Minibinder variants against a bacterial toxin

The site on this bacterial toxin mixes hydrophobic and polar residues across strands, helices and loops. A binder has to cover the nonpolar surface while giving any polar group it buries a partner in place of water. All structures and binding effects described here are computed predictions, not measurements.

Toxin sequence: MDIHHTARRHGIDDETILHAINHALTVIDLEPDADPPKVLAIGPDHAGNLLEIVWLELAEGAELVIHAMPLRQVFYDLLGPPREDTL

Starting minibinder, 70 residues: SEERLEARWRVDLENFREFFERVLRRDFPGMSDAEVRRIADAMMREMREKARSPRELAAIFERHMREAAQ

The predicted pose of the binder on its target:
Amino acid sequence: MDIHHTARRHGIDDETILHAINHALTVIDLEPDADPPKVLAIGPDHAGNLLEIVWLELAEGAELVIHAMPLRQVFYDLLGPPREDTL
Amino acid sequence: SEERLEARWRVDLENFREFFERVLRRDFPGMSDAEVRRIADAMMREMREKARSPRELAAIFERHMREAAQ
């Protein structure tokens, strides 16, 4: 897995990004129909702070991280709204 | 679509447990290891029994965190 310079924009170093991916709580195919497809992971840094990380699924199984930052409202928006009724 | 999203999300429950225990120890440093494990066991039991989506897992996680804070 390679890390693009845009993923470092918010000051999360490469080791921390890879750690969070390896310990990800959930991985979501964010834009599976995009070209290239986008994947979102939510995982902790070494201190337990959640990060949001996005990578592209490139040709031949290559993966390129393009985004990494502290988790903002995204985690709460994905999880906080009333769940669909599954009685 | 939402159906494709459900089919394409993955959860690692072992990582969820480890994260929950780490947050408990961070936020409640006086809590014993036995109490941390007991609370995590209860959360994991509920997650395995009830959760069918990442949304449900997070709701269970947050409720157990709130209960631990009381």

Each mutant carries one edit to the binder and is compared with the template, meaning the best design so far.

Mutant 1. Glu62 to Met is predicted to be harmful. The edit replaces a carboxylate in the binder's third helix with a flexible, nonpolar side chain. Neither the starting design nor the mutant has a reliable placement on the toxin, so contacts cannot explain the difference. Glu62 stays.

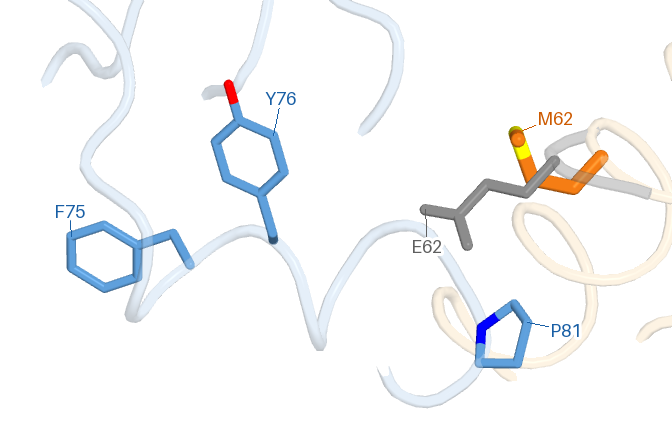
Binder Glu62 to Met, with the old side chain in gray, the new one in orange, and toxin Phe75, Tyr76 and Pro81 in blue. These views use one predicted model apiece and draw its polar contacts as dashes; a bond that most other predictions lack is treated as absent in the text.

Mutant 2. For Asp12 to Ala, the predicted effect is negative. This cuts an acidic side chain in the binder's second strand down to a methyl group. The binding mode is uncertain with either residue, which leaves the cause open, and the template keeps Asp12.

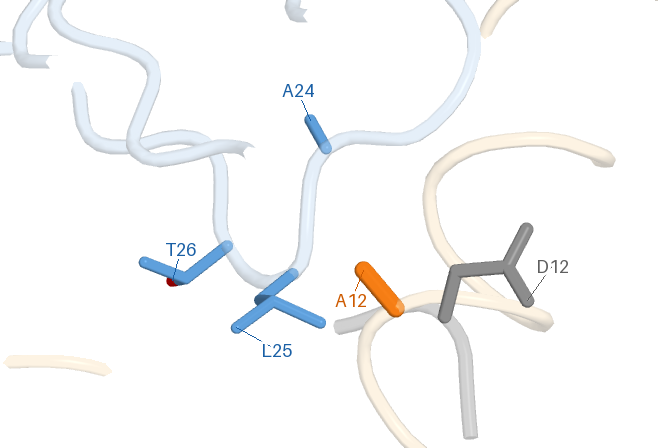
Binder Asp12 to Ala, with toxin Ala24, Leu25 and Thr26.

Mutant 3. Val11 to Ala is predicted to be harmful. There are still no dependable contacts to compare. Valine generally favors strand geometry more than alanine does, so the edit may weaken the binder's second strand. It is not carried forward.

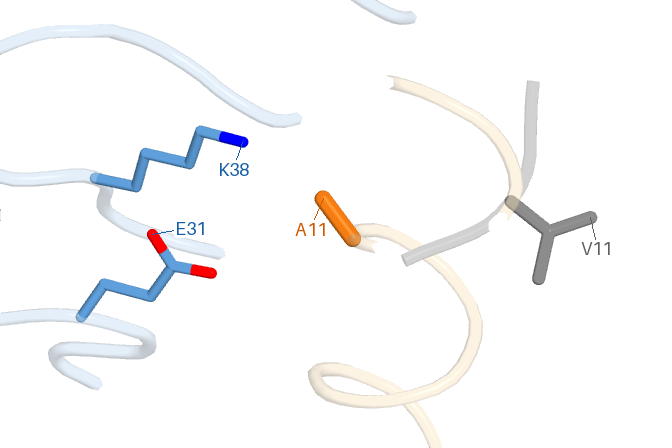
Binder Val11 to Ala, with toxin Glu31 and Lys38 and the old binder overlaid on the new pose.

Mutant 4. Leu5 to Arg is predicted to be harmless, ranking about level with the template. Swapping a hydrophobic residue for a charged one in the first strand leaves the binder's placement unresolved. The starting design remains the template.

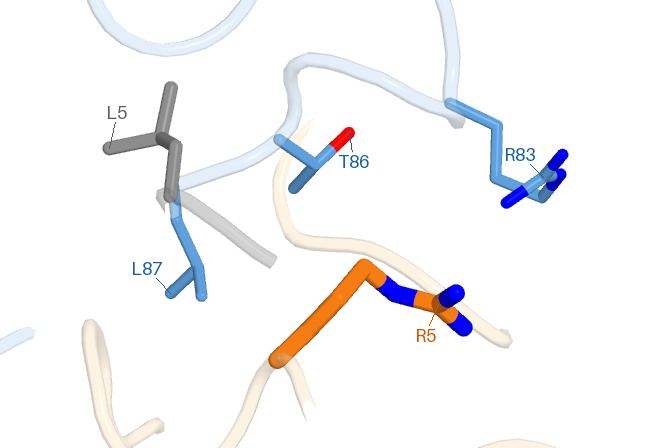
Binder Leu5 to Arg, with toxin Arg83, Thr86 and Leu87 and the old binder overlaid on the new pose.

Mutant 5. Trp9 to Val has a large positive predicted effect. The binder now takes a well-defined position, with Val9 in its second strand resting against toxin Ile28. Valine is compact and beta-branched, which suits both a strand and an aliphatic neighbor, whereas the indole was probably too bulky to let the two proteins meet closely. This mutant becomes the template.

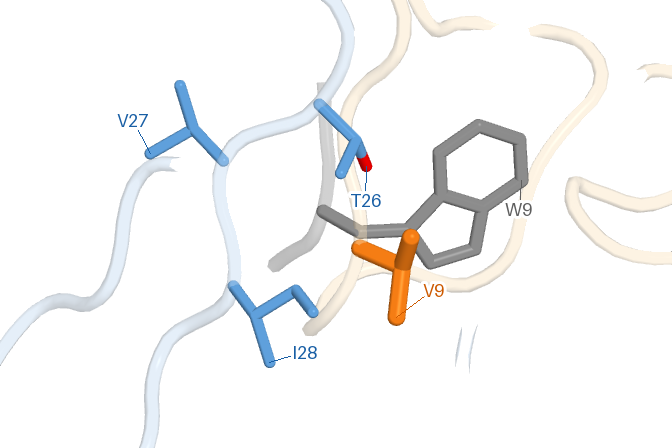
Binder Trp9 to Val, with toxin Thr26, Val27 and Ile28.

Mutant 6. Asn15 to Asp is predicted to be very harmful. In the template, this first-helix asparagine hydrogen-bonds to the backbone of toxin Asn22 and Ala24 and lies against toxin His23. The mutant can no longer be placed reliably. Aspartate has nearly the same shape but lacks the amide donor, so it likely presents a negative charge to backbone carbonyls that need a hydrogen. Asn15 stays.

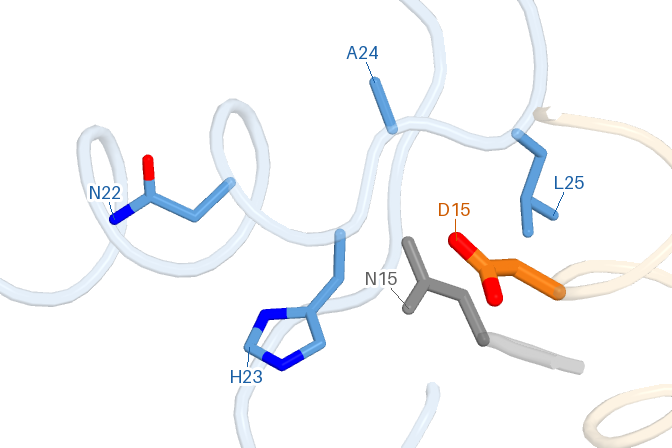
Binder Asn15 to Asp, with toxin Asn22, His23, Ala24 and Leu25.

Mutant 7. The predicted effect of Arg8 to Ile is strongly negative. Arg8 sits in the loop just before the binder's second strand and makes a main-chain hydrogen bond with the backbone of toxin Asp29. With isoleucine, the binding mode becomes uncertain. Since that bond needs no particular side chain, branching near the backbone may be disfavoring the required loop shape. The edit is dropped.

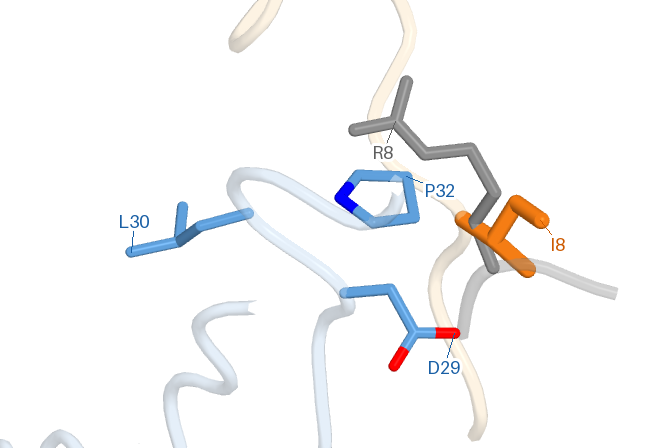
Binder Arg8 to Ile, with toxin Asp29, Leu30 and Pro32.

Mutant 8. Arg55 to Met is predicted to be harmful. From the binder's third helix, arginine hydrogen-bonds to the backbone of toxin Asp77, while methionine instead leans on toxin Gly80 and Pro81. The new nonpolar contact apparently does not repay the loss of the polar one, and the template keeps Arg55.

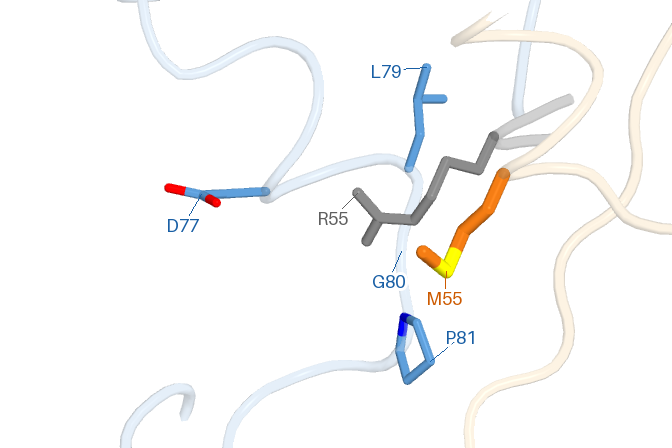
Binder Arg55 to Met, with toxin Asp77, Leu79, Gly80 and Pro81.

Mutant 9. Arg8 to Val has a large negative predicted effect. The template's backbone link to toxin Asp29 gives way to a poorly defined complex. Valine is smaller than isoleucine but shares its beta branch, which suggests that branching matters more than size in this loop. The template is unchanged.

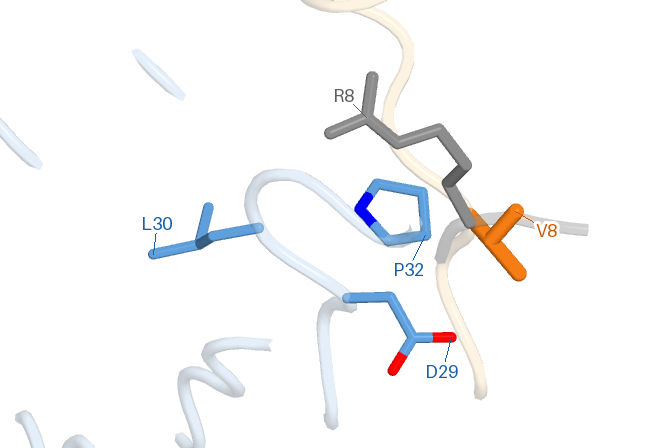
Binder Arg8 to Val, with toxin Asp29, Leu30 and Pro32.

Mutant 10. Glu62 to Leu is predicted to be very harmful. The glutamate lies against toxin Pro81, but leucine only grazes that ring, and the binder shifts on the target. Methionine also ranks below glutamate here, though in the starting design, so this third-helix position may prefer a side chain that packs through its stem and keeps a charged tip in water. Glu62 stays.

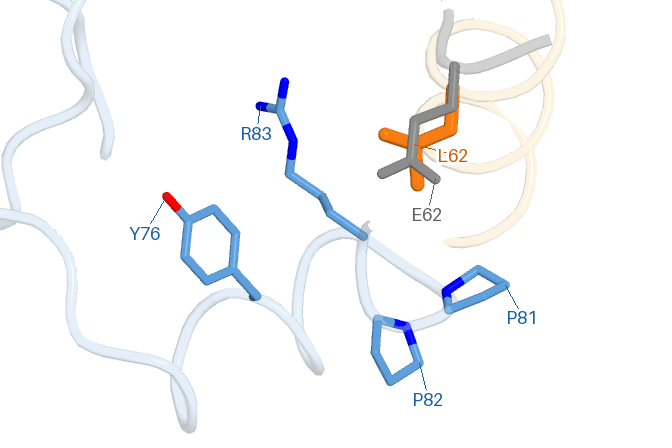
Binder Glu62 to Leu, with toxin Tyr76, Pro81, Pro82 and Arg83.

Mutant 11. For Arg26 to Val, the predicted effect is strongly negative. Arg26 reaches from the binder's first helix to hydrogen-bond with the backbone of Ala47 in a toxin loop. The mutant has no settled placement, plausibly because valine offers neither the reach nor a side-chain donor. The edit is not kept.

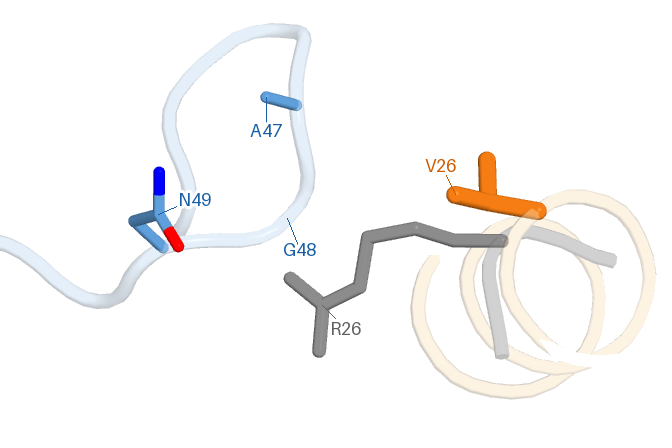
Binder Arg26 to Val, with toxin Ala47, Gly48 and Asn49 and the mutant overlaid on the template's pose.

Mutant 12. Arg26 to Leu is predicted to be very harmful. The arginine's bond to toxin Ala47 is removed, and the complex again becomes uncertain. Leucine suits a helix much better than valine does, so the two results together point to loss of the long, charged donor rather than to helix stability alone. Arg26 remains.

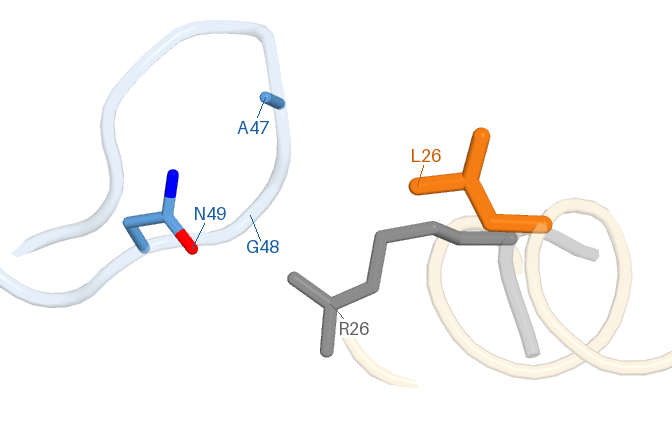
Binder Arg26 to Leu, with toxin Ala47, Gly48 and Asn49 and the mutant overlaid on the template's pose.

Mutant 13. The predicted effect of Val9 to Phe is strongly negative. Valine fits against toxin Ile28, whereas phenylalanine, like the original tryptophan, leaves the binder without a dependable position. Hydrophobicity alone seems insufficient here, and there is probably too little room for an aromatic ring. Val9 is retained.

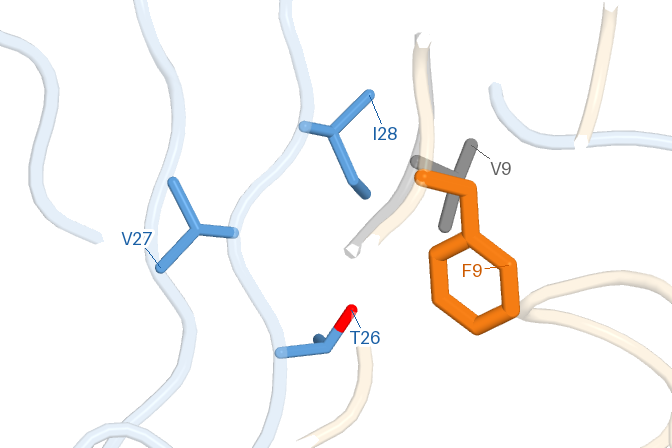
Binder Val9 to Phe, with toxin Thr26, Val27 and Ile28.

Mutant 14. Asp12 to Ile is predicted to be very harmful. In the template, the backbone of Asp12 pairs with that of toxin Leu25, but the mutant's binding mode is unresolved. Isoleucine favors strands and could in principle make the same bond, so this contact does not explain the loss. Asp12 stays.

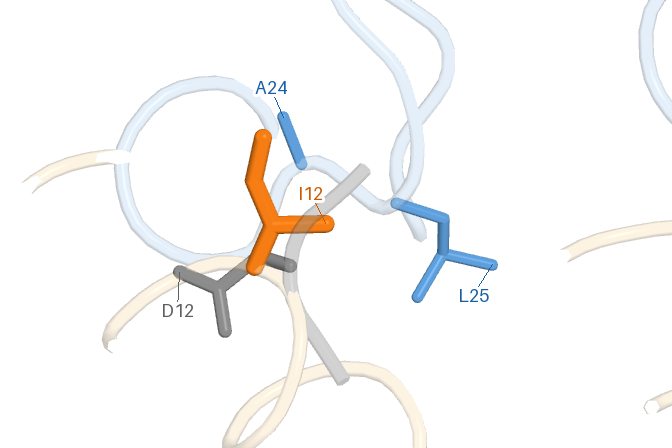
Binder Asp12 to Ile, with toxin Ala24 and Leu25.

Mutant 15. Asp12 to Met has a large negative predicted effect. The pairing with toxin Leu25 again gives way to an unreliable placement. Small, branched and flexible nonpolar residues have now all ranked below aspartate. Its carboxylate may help organize the binder where the second strand leads into the first helix, although the target contacts do not show this. The template is unchanged.

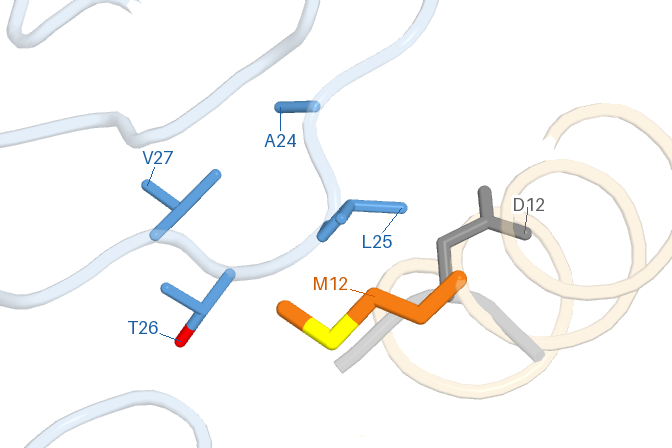
Binder Asp12 to Met, with toxin Ala24, Leu25, Thr26 and Val27.

Mutant 16. Arg55 to Tyr is predicted to be very harmful. Arginine bonds to the backbone of toxin Asp77, while the tyrosine mutant has no clear position on the target. Tyrosine can donate a hydrogen bond, but its rigid ring may fit poorly. Taken with the methionine result, this suggests a preference for a flexible, positively charged side chain. Arg55 is kept.

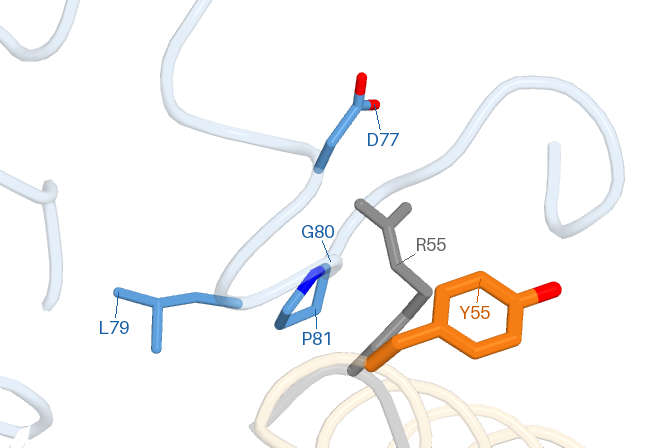
Binder Arg55 to Tyr, with toxin Asp77, Leu79, Gly80 and Pro81.

Mutant 17. Phe16 to Trp is predicted to be very helpful. Both rings contact toxin Leu25 from the binder's first helix, and in the mutant the neighboring binder Asn15 also packs against toxin Ala24. The larger indole probably covers the leucine more fully and seats the helix more snugly. This mutant, carrying Val9 and Trp16, becomes the template.

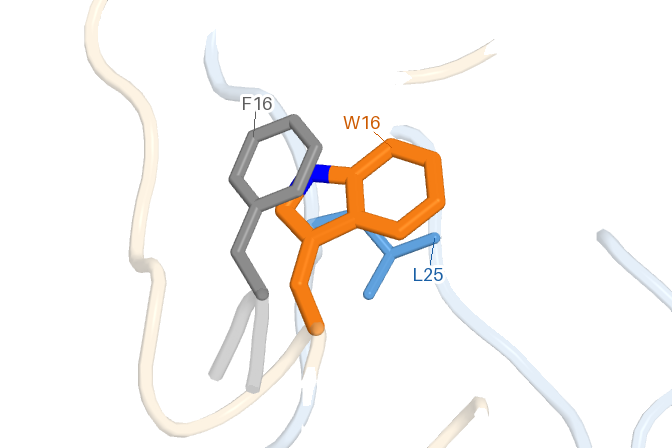
Binder Phe16 to Trp, with toxin Leu25.

Mutant 18. For Arg4 to Glu, the predicted effect is strongly negative. Neither residue makes a persistent contact with the toxin from the binder's first strand, yet the binder moves, so direct contacts give no explanation. The charge reversal might disturb the binder's own fold or its attraction to a toxin that is acidic overall. Arg4 stays.

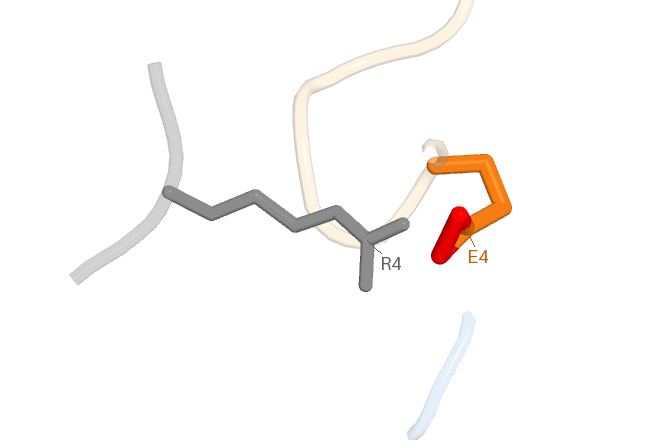
Binder Arg4 to Glu, with the old binder overlaid on the new pose and no toxin residue near enough to draw.

Mutant 19. Arg8 to Gly is predicted to be helpful. In this template, arginine both lies against toxin Asp29 and shares a backbone hydrogen bond with it, and glycine keeps only the bond. Glycine readily adopts backbone angles that are difficult for arginine and harder still for valine or isoleucine, so relief of loop strain would fit all four residues seen here. The edit is kept.

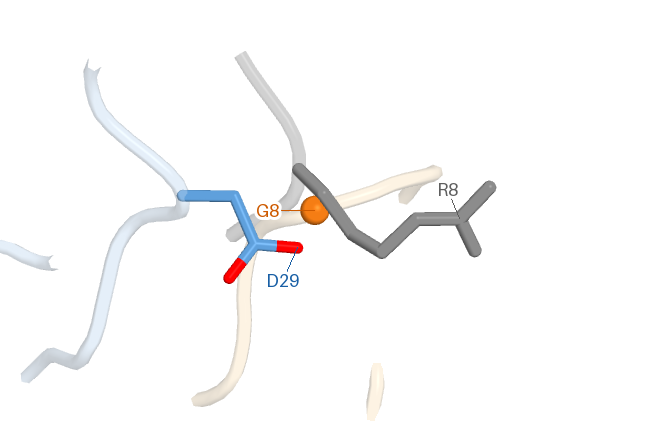
Binder Arg8 to Gly, with toxin Asp29.

The best design in the series is mutant 19, which combines Arg8 to Gly, Trp9 to Val and Phe16 to Trp. It ranks far above the starting design, and its interface is predicted with confidence.

Final sequence: SEERLEAGVRVDLENWREFFERVLRRDFPGMSDAEVRRIADAMMREMREKARSPRELAAIFERHMREAAQ

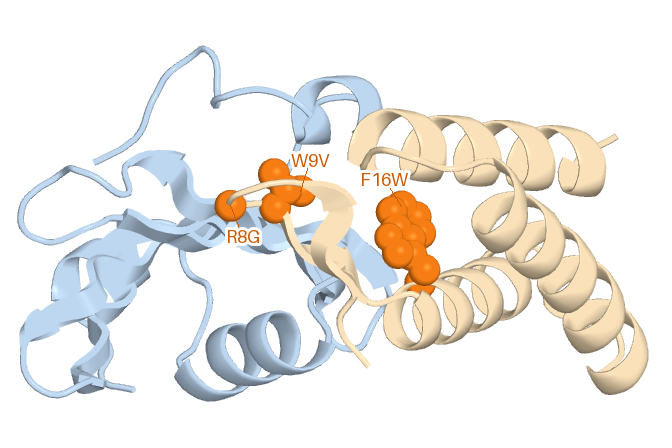
The whole final complex, with the toxin in pale blue, the binder in pale orange and the side chains that differ from the start as orange spheres.

The predictions favor a binder that pairs its backbone with the toxin strand running from Leu25 to Asp29. Binder Gly8, Arg10 and Asp12 make main-chain hydrogen bonds with toxin Asp29, Val27 and Leu25, respectively. The Arg10 side chain also lies against Val27 and forms a salt bridge with Asp29. Along this stretch of the binder, the preferred residues are glycine at position 8, a compact aliphatic residue at 9 facing toxin Ile28, and aspartate at 12. Aromatic bulk is favored on the first helix, where binder Trp16 covers toxin Leu25 and binder Phe19 contacts toxin Leu25, Pro44, Gly48 and Leu50.

Around that core, the predictions favor side chains that donate hydrogen bonds to the toxin's backbone. In the final design, binder Asn15 bonds to toxin His23 and Ala24, binder Arg22 to toxin His46, and binder Arg26 to toxin Ala47, with a further bond to Asn49. On the third helix, binder Pro54 meets toxin Thr26 and Leu79, and binder Arg55 now rests on Leu79 in place of its earlier bond to Asp77. Binder positions 10, 19, 22 and 54 are never varied, so their roles rest on the modelled contacts alone.

The predictions disfavor beta-branched residues at binder position 8, aromatic rings at 9, an acid at 4 or 15, nonpolar replacements at 12, 26 or 62, and methionine or tyrosine at 55.